Designing a nanobody against glycine cleavage system protein H

An acidic protein surface poses a chemical problem: its carboxylates are well solvated, and a binder that displaces their water has to offer something in return. This site on glycine cleavage system protein H from Bombilactobacillus mixed such groups with small nonpolar patches, spread over strands, loops and a helical stretch. All structures and binding outcomes described here were predicted by a model, and none was measured in an experiment.

Target sequence: MADKTEEQYFWQEKLDNQHIRLGLNSAGQDEVGEVSFVDFPDDLKEVQAGDPIVSVEGAKSVTELESPIAGHVAKVNVDLLDHPEKINNDNHNDNWVIELY

Starting nanobody: QVQLVESGGGLVQSGDSLRLSCTASGRISRFYRLGWYRQAPGKRRELVADIIARRRTNYADSVKGRFTISRDNTKDTVYLQMNSLKPEDTAVYYCNAYRRIDSVDYWGKGTQVTVSS

The two are predicted to dock like this:
Amino acid sequence: MADKTEEQYFWQEKLDNQHIRLGLNSAGQDEVGEVSFVDFPDDLKEVQAGDPIVSVEGAKSVTELESPIAGHVAKVNVDLLDHPEKINNDNHNDNWVIELY
Amino acid sequence: QVQLVESGGGLVQSGDSLRLSCTASGRISRFYRLGWYRQAPGKRRELVADIIARRRTNYADSVKGRFTISRDNTKDTVYLQMNSLKPEDTAVYYCNAYRRIDSVDYWGKGTQVTVSS
């Protein structure tokens, strides 16, 4: 019955180098609304499913979004720190949050 | 750990202007709230102005219309422009940055502003 809410809100995309990028899909974007602030935990090296990976303030909510999957962290999308509104667009090159391997 | 360093304080006369700067050792875009507080001798530290979530600004009633807070993300610096200064503005001014993700407040060591009659 109950699905993992984290998987419900994230798209996942496998890159050519076998890394996996995660970002908010349209359901996740709708849940938070227009985003004005994004931050990431320090020293993210490895995450388990359910671990916080990004803090977001949108028009509808302020929340810590949790990883839907486990993995080693390659990088986070630091461009969102200065351009948090990109999390709301449809371009996966802009709206991705974290890259795992 | 982020360090905040204030500058621009000093001794000025009533009616003068000062611009305070607060430079961070890390990216100020990470902070949910950036602000200025002040503390006069024998008084509690009070909020002067802040910026919340990059867009919402608040001012103490006593400084509205005279003080302006702003930020420059490329220099990781927060400013407080203080116009029409009064002796009542005399205080140590502290830069504050609040990081929501770890619930930590960072504070500078403060800069003295003294306004003489």
């Amino acid at each position: 019955m109950a699905d993992k809410t984290e998987e419900q809100y994230f798209w996942q995309e496998k890159l050519d180098n076998q890394h996996i990028r995660l970002g908010l899909n349209s359901a996740g974007q709708d849940e938070v609304g227009e985003v004005s602030f994004v931050d990431f935990p320090d020293d993210l090296k490895e995450v388990q499913a359910g671990d916080p990976i990004v803090s977001v303030e949108g028009a509808k909510s302020v929340t810590e979004l949790e990883s839907p999957i486990a993995g080693h962290v390659a990088k986070v999308n630091v461009d969102l720190l200065d351009h948090p509104e990109k999390i709301n667009n449809d371009n996966h090159n802009d709206n991705w949050v974290i890259e795992l391997y | 750990q982020v360090q905040l360093v204030e500058s621009g304080g000093g001794l000025v006369q009533s009616g003068d202007s000062l611009r305070l700067s607060c430079t961070a050792s890390g990216r100020i875009s990470r902070f949910y709230r950036l602000g200025w507080y002040r503390q006069a001798p024998g008084k509690r530290r009070e909020l002067v102005a802040d910026i919340i979530a990059r867009r919402r600004t608040n001012y103490a009633d006593s400084v509205k219309g005279r003080f302006t807070i702003s930020r420059d993300n490329t220099k990781d610096t927060v400013y407080l422009q203080m116009n029409s200064l009064k002796p009542e503005d005399t205080a140590v001014y502290y830069c504050n940055a609040y990081r929501r993700i770890d619930s930590v407040d960072y504070w500078g060591k403060g800069t003295q502003v003294t306004v003489s009659s």

Residues were numbered sequentially along each chain, without an antibody numbering scheme. At the start, the nanobody's CDR1 and CDR2 loops reached both the target's strands, around F37 and E57, and its helical residues L81 and D82. CDR3 lay against the target's D39 to D42 segment and the strand residues S55 and V62. Each variant was made from, and compared with, the working design, meaning the best design up to that point.

1. Y32->M, in CDR1, came out far behind the starting design in the prediction. The tyrosine had rested against target F37 and E57 and formed a hydrogen bond to E57. Methionine offered neither a ring nor a hydroxyl, and the model could not place the variant with confidence. The tyrosine was kept.

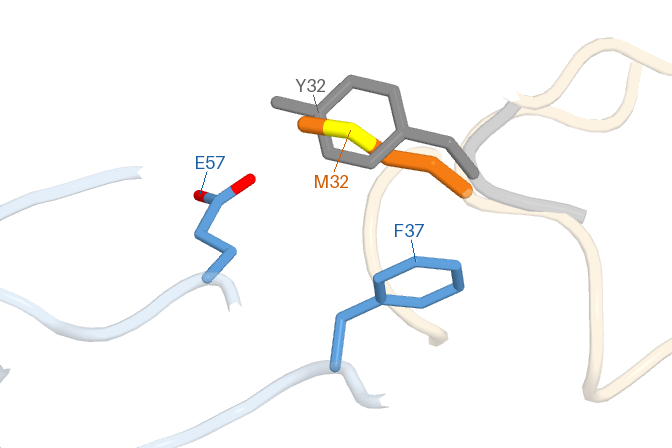
Y32->M laid onto the earlier pose, with the old side chain in gray, the new one in orange, and target F37 and E57 in blue. Dashes in these pictures mark polar contacts in a single prediction; the text counts only contacts that most of the models share.

2. With R100->K, in CDR3, predicted affinity fell sharply. The arginine had lain against target V62 without forming a salt bridge, while the lysine variant had no reliable binding geometry. Since the positive charge was preserved, charge alone was evidently not enough here, but the contacts did not explain so large a loss.

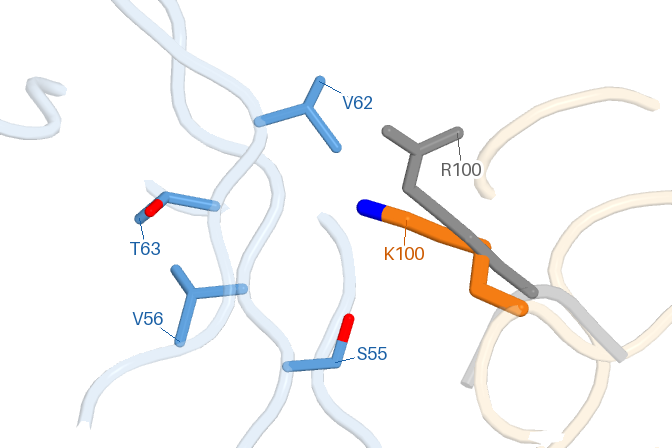
R100->K superimposed on the earlier pose, beside target S55, V56, V62 and T63.

3. Y32->F greatly reduced predicted binding. Phenylalanine retained the ring that had met target F37 but lacked the hydroxyl for bonding to E57, and the modelled complex became uncertain. Because only an oxygen atom had been removed, the result suggested that this hydrogen bond was an important anchor.

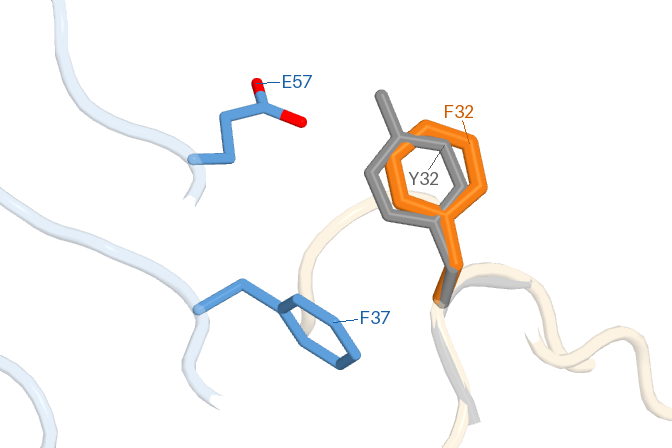
Y32->F laid onto the earlier pose, with target F37 and E57.

4. R55->H, in CDR2, left predicted binding essentially unchanged. Arginine had packed against S36 on a target strand, whereas histidine only grazed it. Neither that contact nor the arginine's charge seemed to contribute much. With nothing gained, the working design kept R55.

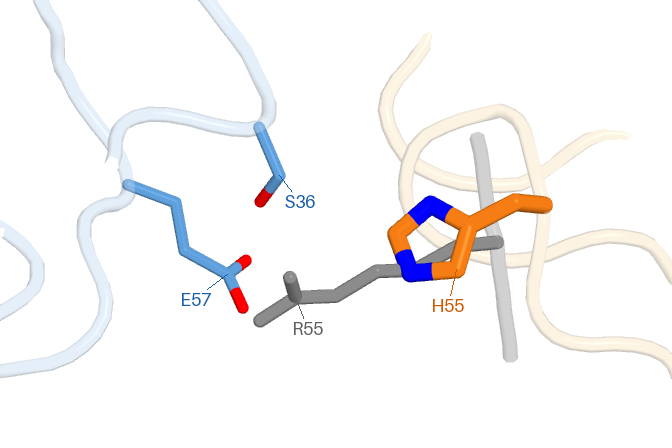
R55->H near target S36 and E57.

5. Y32->K was far inferior by the score. A lysine could in principle have paired with target E57, yet no dependable pose emerged. A flexible chain ending in a charge apparently could not replace a rigid ring that both covered target F37 and presented a hydroxyl to E57.

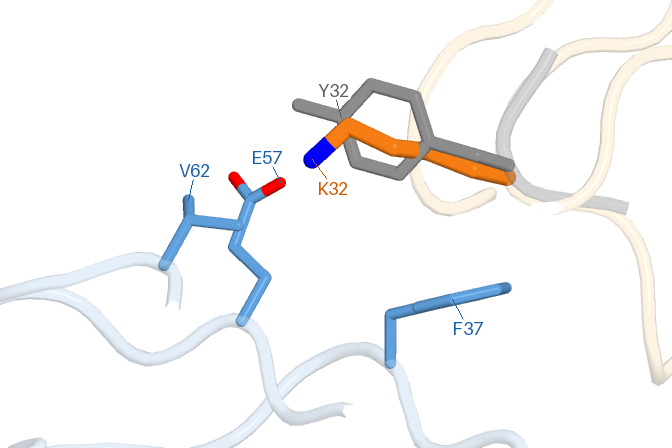
K32 of the Y32->K variant overlaid on the earlier pose, with target F37, E57 and V62.

6. I101->L, in CDR3, came out about level in the prediction. Isoleucine had touched target D39, F40, P41 and S55, and leucine retained only D39 and P41. The position therefore seemed to tolerate different branching in a nonpolar side chain of the same size. I101 stayed in the working design.

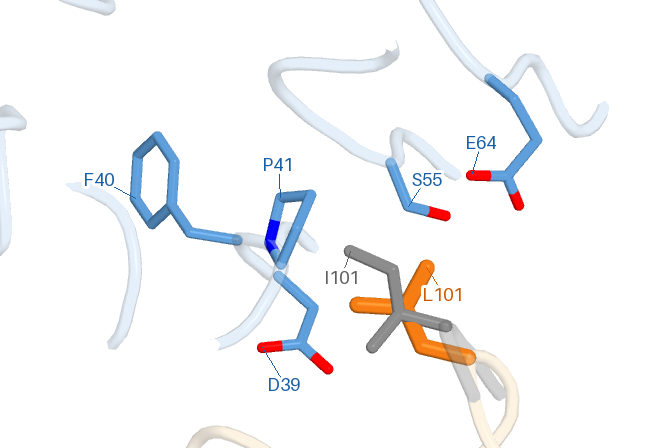
I101->L among target D39, F40, P41, S55 and E64.

7. Predicted affinity dropped steeply with R99->N, in CDR3. The arginine had formed salt bridges to target D39 and D42 and a hydrogen bond to the backbone of F40. Asparagine, short and neutral, probably could not span these partners or offset their charge, and the variant was not confidently positioned.

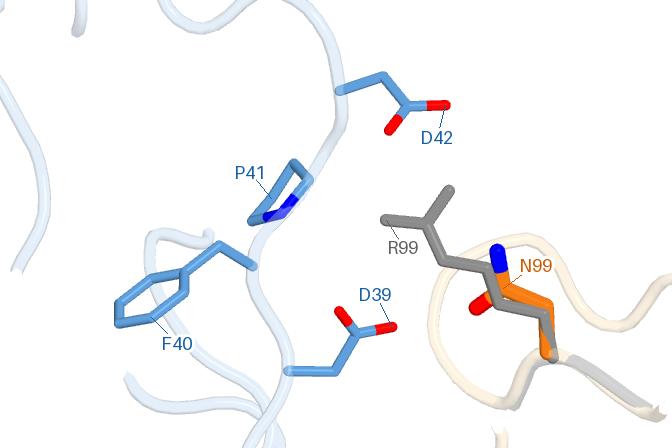
R99->N laid onto the earlier pose, facing target D39, F40, P41 and D42.

8. I101->R reduced predicted binding. The isoleucine's packing against target D39, F40, P41 and S55 gave way to an uncertain pose. Taken with the tolerated leucine, this suggested that the spot suited a compact nonpolar group better than a long cation, despite the acidic residue nearby.

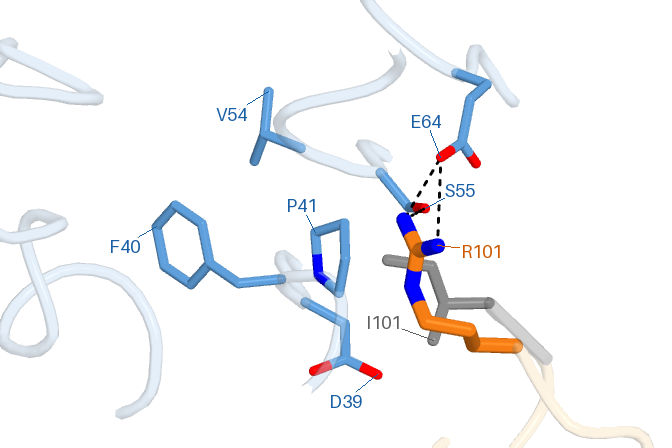
I101->R with target D39, F40, P41, V54, S55 and E64.

9. R100->V came out ahead in the prediction. Valine preserved the contact with target V62, while binder Y32 gained packing against V62 and binder N73 gained a hydrogen bond to target D82. A small, branched hydrocarbon plausibly suited this nonpolar patch and let neighboring residues settle. Position 100 evidently needed no charge, although the gap between arginine and lysine remained unexplained. This variant became the working design.

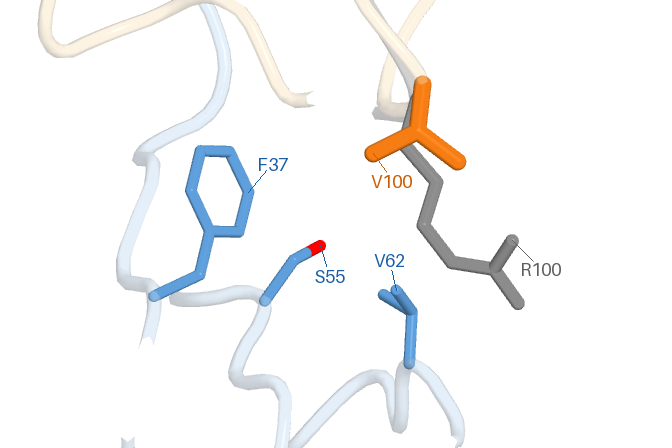
R100->V beside target F37, S55 and V62.

10. A53->I, in CDR2, was far inferior by the score to the new working design. Alanine had only brushed target S36, F37 and E57, and with isoleucine the model found no convincing arrangement. The extra bulk may have crowded the area where binder Y32 met F37 and E57. A light contact did not necessarily mean there was room to fill.

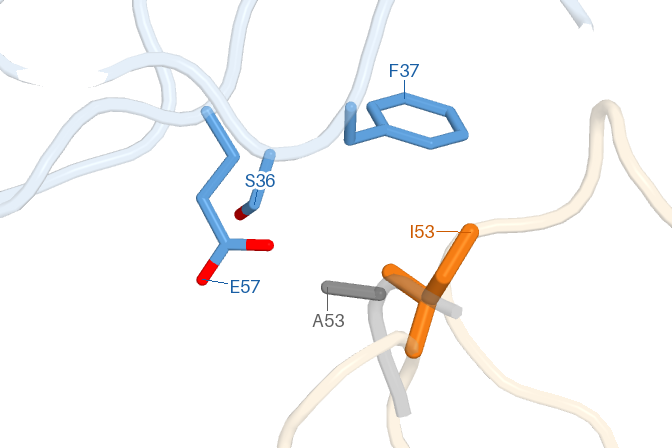
A53->I near target S36, F37 and E57.

11. With R27->H, in CDR1, predicted affinity fell. Histidine still lay against L81 in the target's helical stretch, but the arginine's salt bridge to D82 was gone. Since histidine is shorter and mostly uncharged at neutral pH, the missing ion pair was the likely cause.

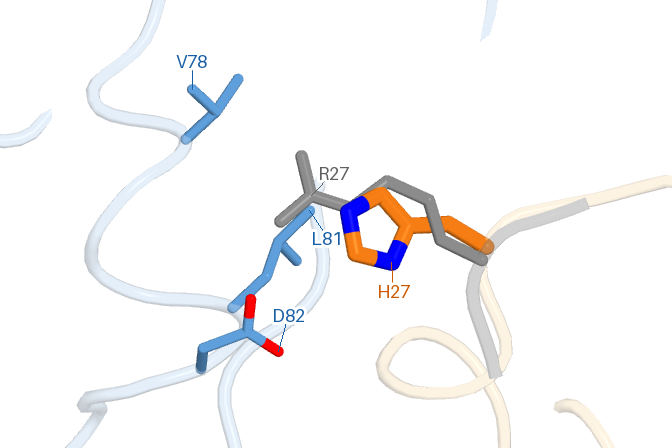
R27->H alongside target V78, L81 and D82.

12. R27->W came out far behind in the prediction. Where arginine had engaged both target L81 and D82, tryptophan yielded no trustworthy pose. Like histidine, it lacked the charge to pair with D82, and its large rigid ring may have added a steric penalty. R27 was retained.

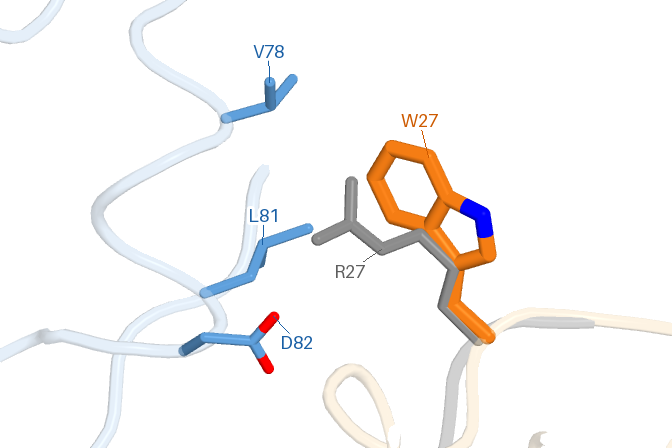
R27->W alongside target V78, L81 and D82.

13. Predicted binding was greatly reduced by R30->M, in CDR1. In the working design, this arginine touched target D39 and L81, formed a salt bridge with D39 and donated a hydrogen bond to the F40 backbone. Methionine could mimic its hydrocarbon stem but neither polar interaction, which probably explained why the variant's placement was unreliable.

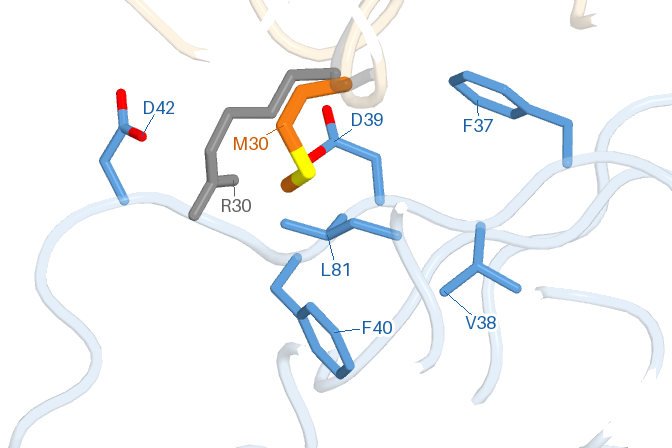
R30->M superimposed on the earlier pose, with target F37, V38, D39, F40, D42 and L81.

14. F31->W, in CDR1, was far inferior by the score. Both rings made only glancing contact with target F37, but the variant lost the hydrogen bond from binder N73 to target D82. The larger ring may have disturbed the nanobody's own loop packing, though the contacts at position 31 did not account for the loss.

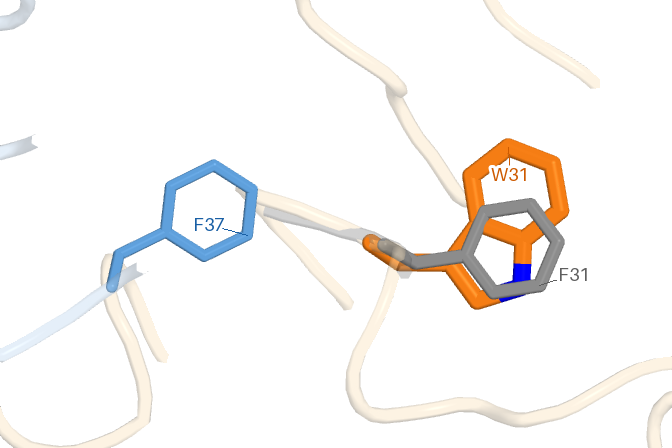
F31->W next to target F37.

15. Y32->S caused a large fall in predicted affinity. The tyrosine by then packed against target F37, E57 and V62 as well as bonding to E57, and the serine variant could not be placed reliably. Serine had a hydroxyl but little reach or packing surface. Together with the methionine, phenylalanine and lysine variants, it implied that ring and hydroxyl were needed together.

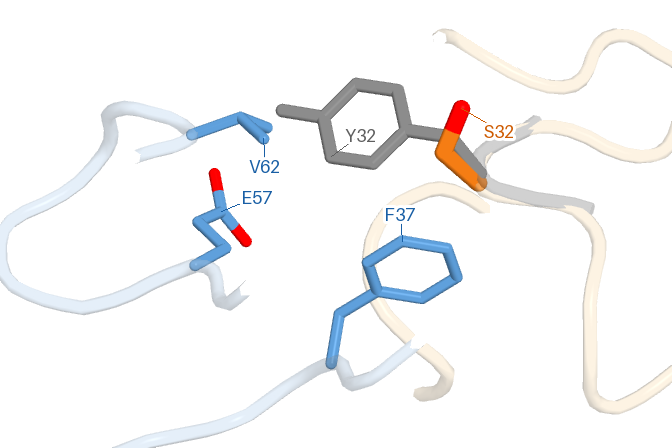
Y32->S laid onto the earlier pose, with target F37, E57 and V62.

16. With D102->Y, in CDR3, predicted affinity rose sharply. The aspartate had held a negative charge close to target D42. Tyrosine instead packed against D42 and formed a hydrogen bond to its backbone, and binder V100 gained contact with target F37. Relief of repulsion and the new contacts probably both helped, but this mutation could not separate them. Y102 joined V100 in the working design.

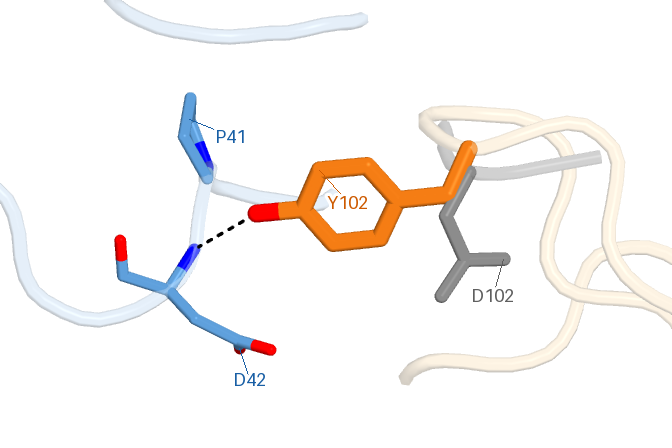
D102->Y beside target P41 and D42.

17. R99->K came out behind in the prediction. Lysine scarcely reached target D39 and D42, losing both salt bridges and the hydrogen bond to the F40 backbone. Binder R30 picked up a salt bridge to D42, while binder I101 lost its packing on D39. As with asparagine, the result pointed to a need for arginine's broad guanidinium group, which can engage several acceptors at once. R99 was kept.

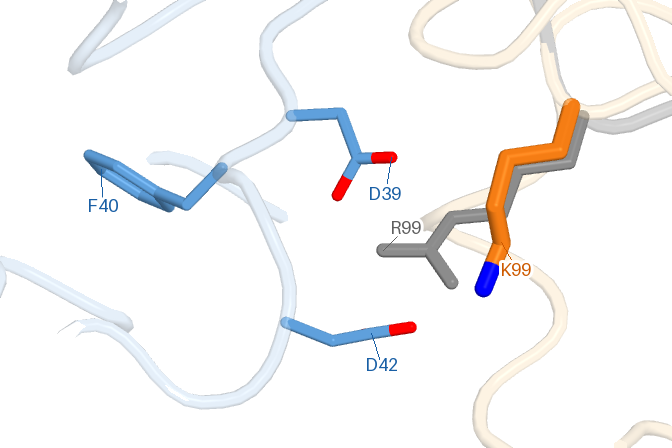
R99->K facing target D39, F40 and D42.

The best design overall carried R100->V and D102->Y. It came out far ahead of the starting nanobody in the prediction, and its interface was modelled with moderate confidence.

Final sequence: QVQLVESGGGLVQSGDSLRLSCTASGRISRFYRLGWYRQAPGKRRELVADIIARRRTNYADSVKGRFTISRDNTKDTVYLQMNSLKPEDTAVYYCNAYRVIYSVDYWGKGTQVTVSS

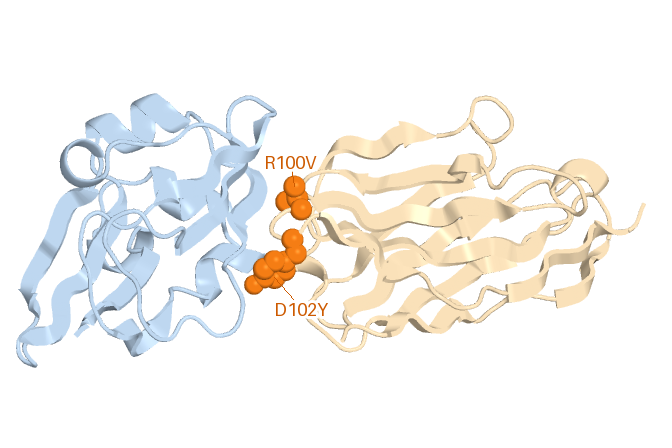
The final complex, with the target in pale blue, the binder in pale orange, and the side chains that differ from the start as orange spheres.

The predictions favored arginine where it could pair directly with the target's carboxylates: binder R27 with D82, R30 with D39, and R99 with D39 and D42, the latter two arginines also bonding to the F40 backbone. They favored tyrosine at binder position 32, to cover target F37 and V62 and bond to E57, and at 102, against target D42. Compact nonpolar side chains suited the intervening CDR3 positions, with valine at 100 and isoleucine or leucine at 101. Binder S29, R54 and R56 also made polar contacts but were never varied, while position 55 tolerated histidine.

The same predictions argued against an acidic side chain beside target D42, added bulk at binder positions 31 and 53, and any of the tested replacements for Y32 or the arginines at 27, 30 and 99. They also disfavored lysine at 100 and arginine at 101: even on this acidic site, positive charge appeared to help only where its shape and reach matched a specific partner.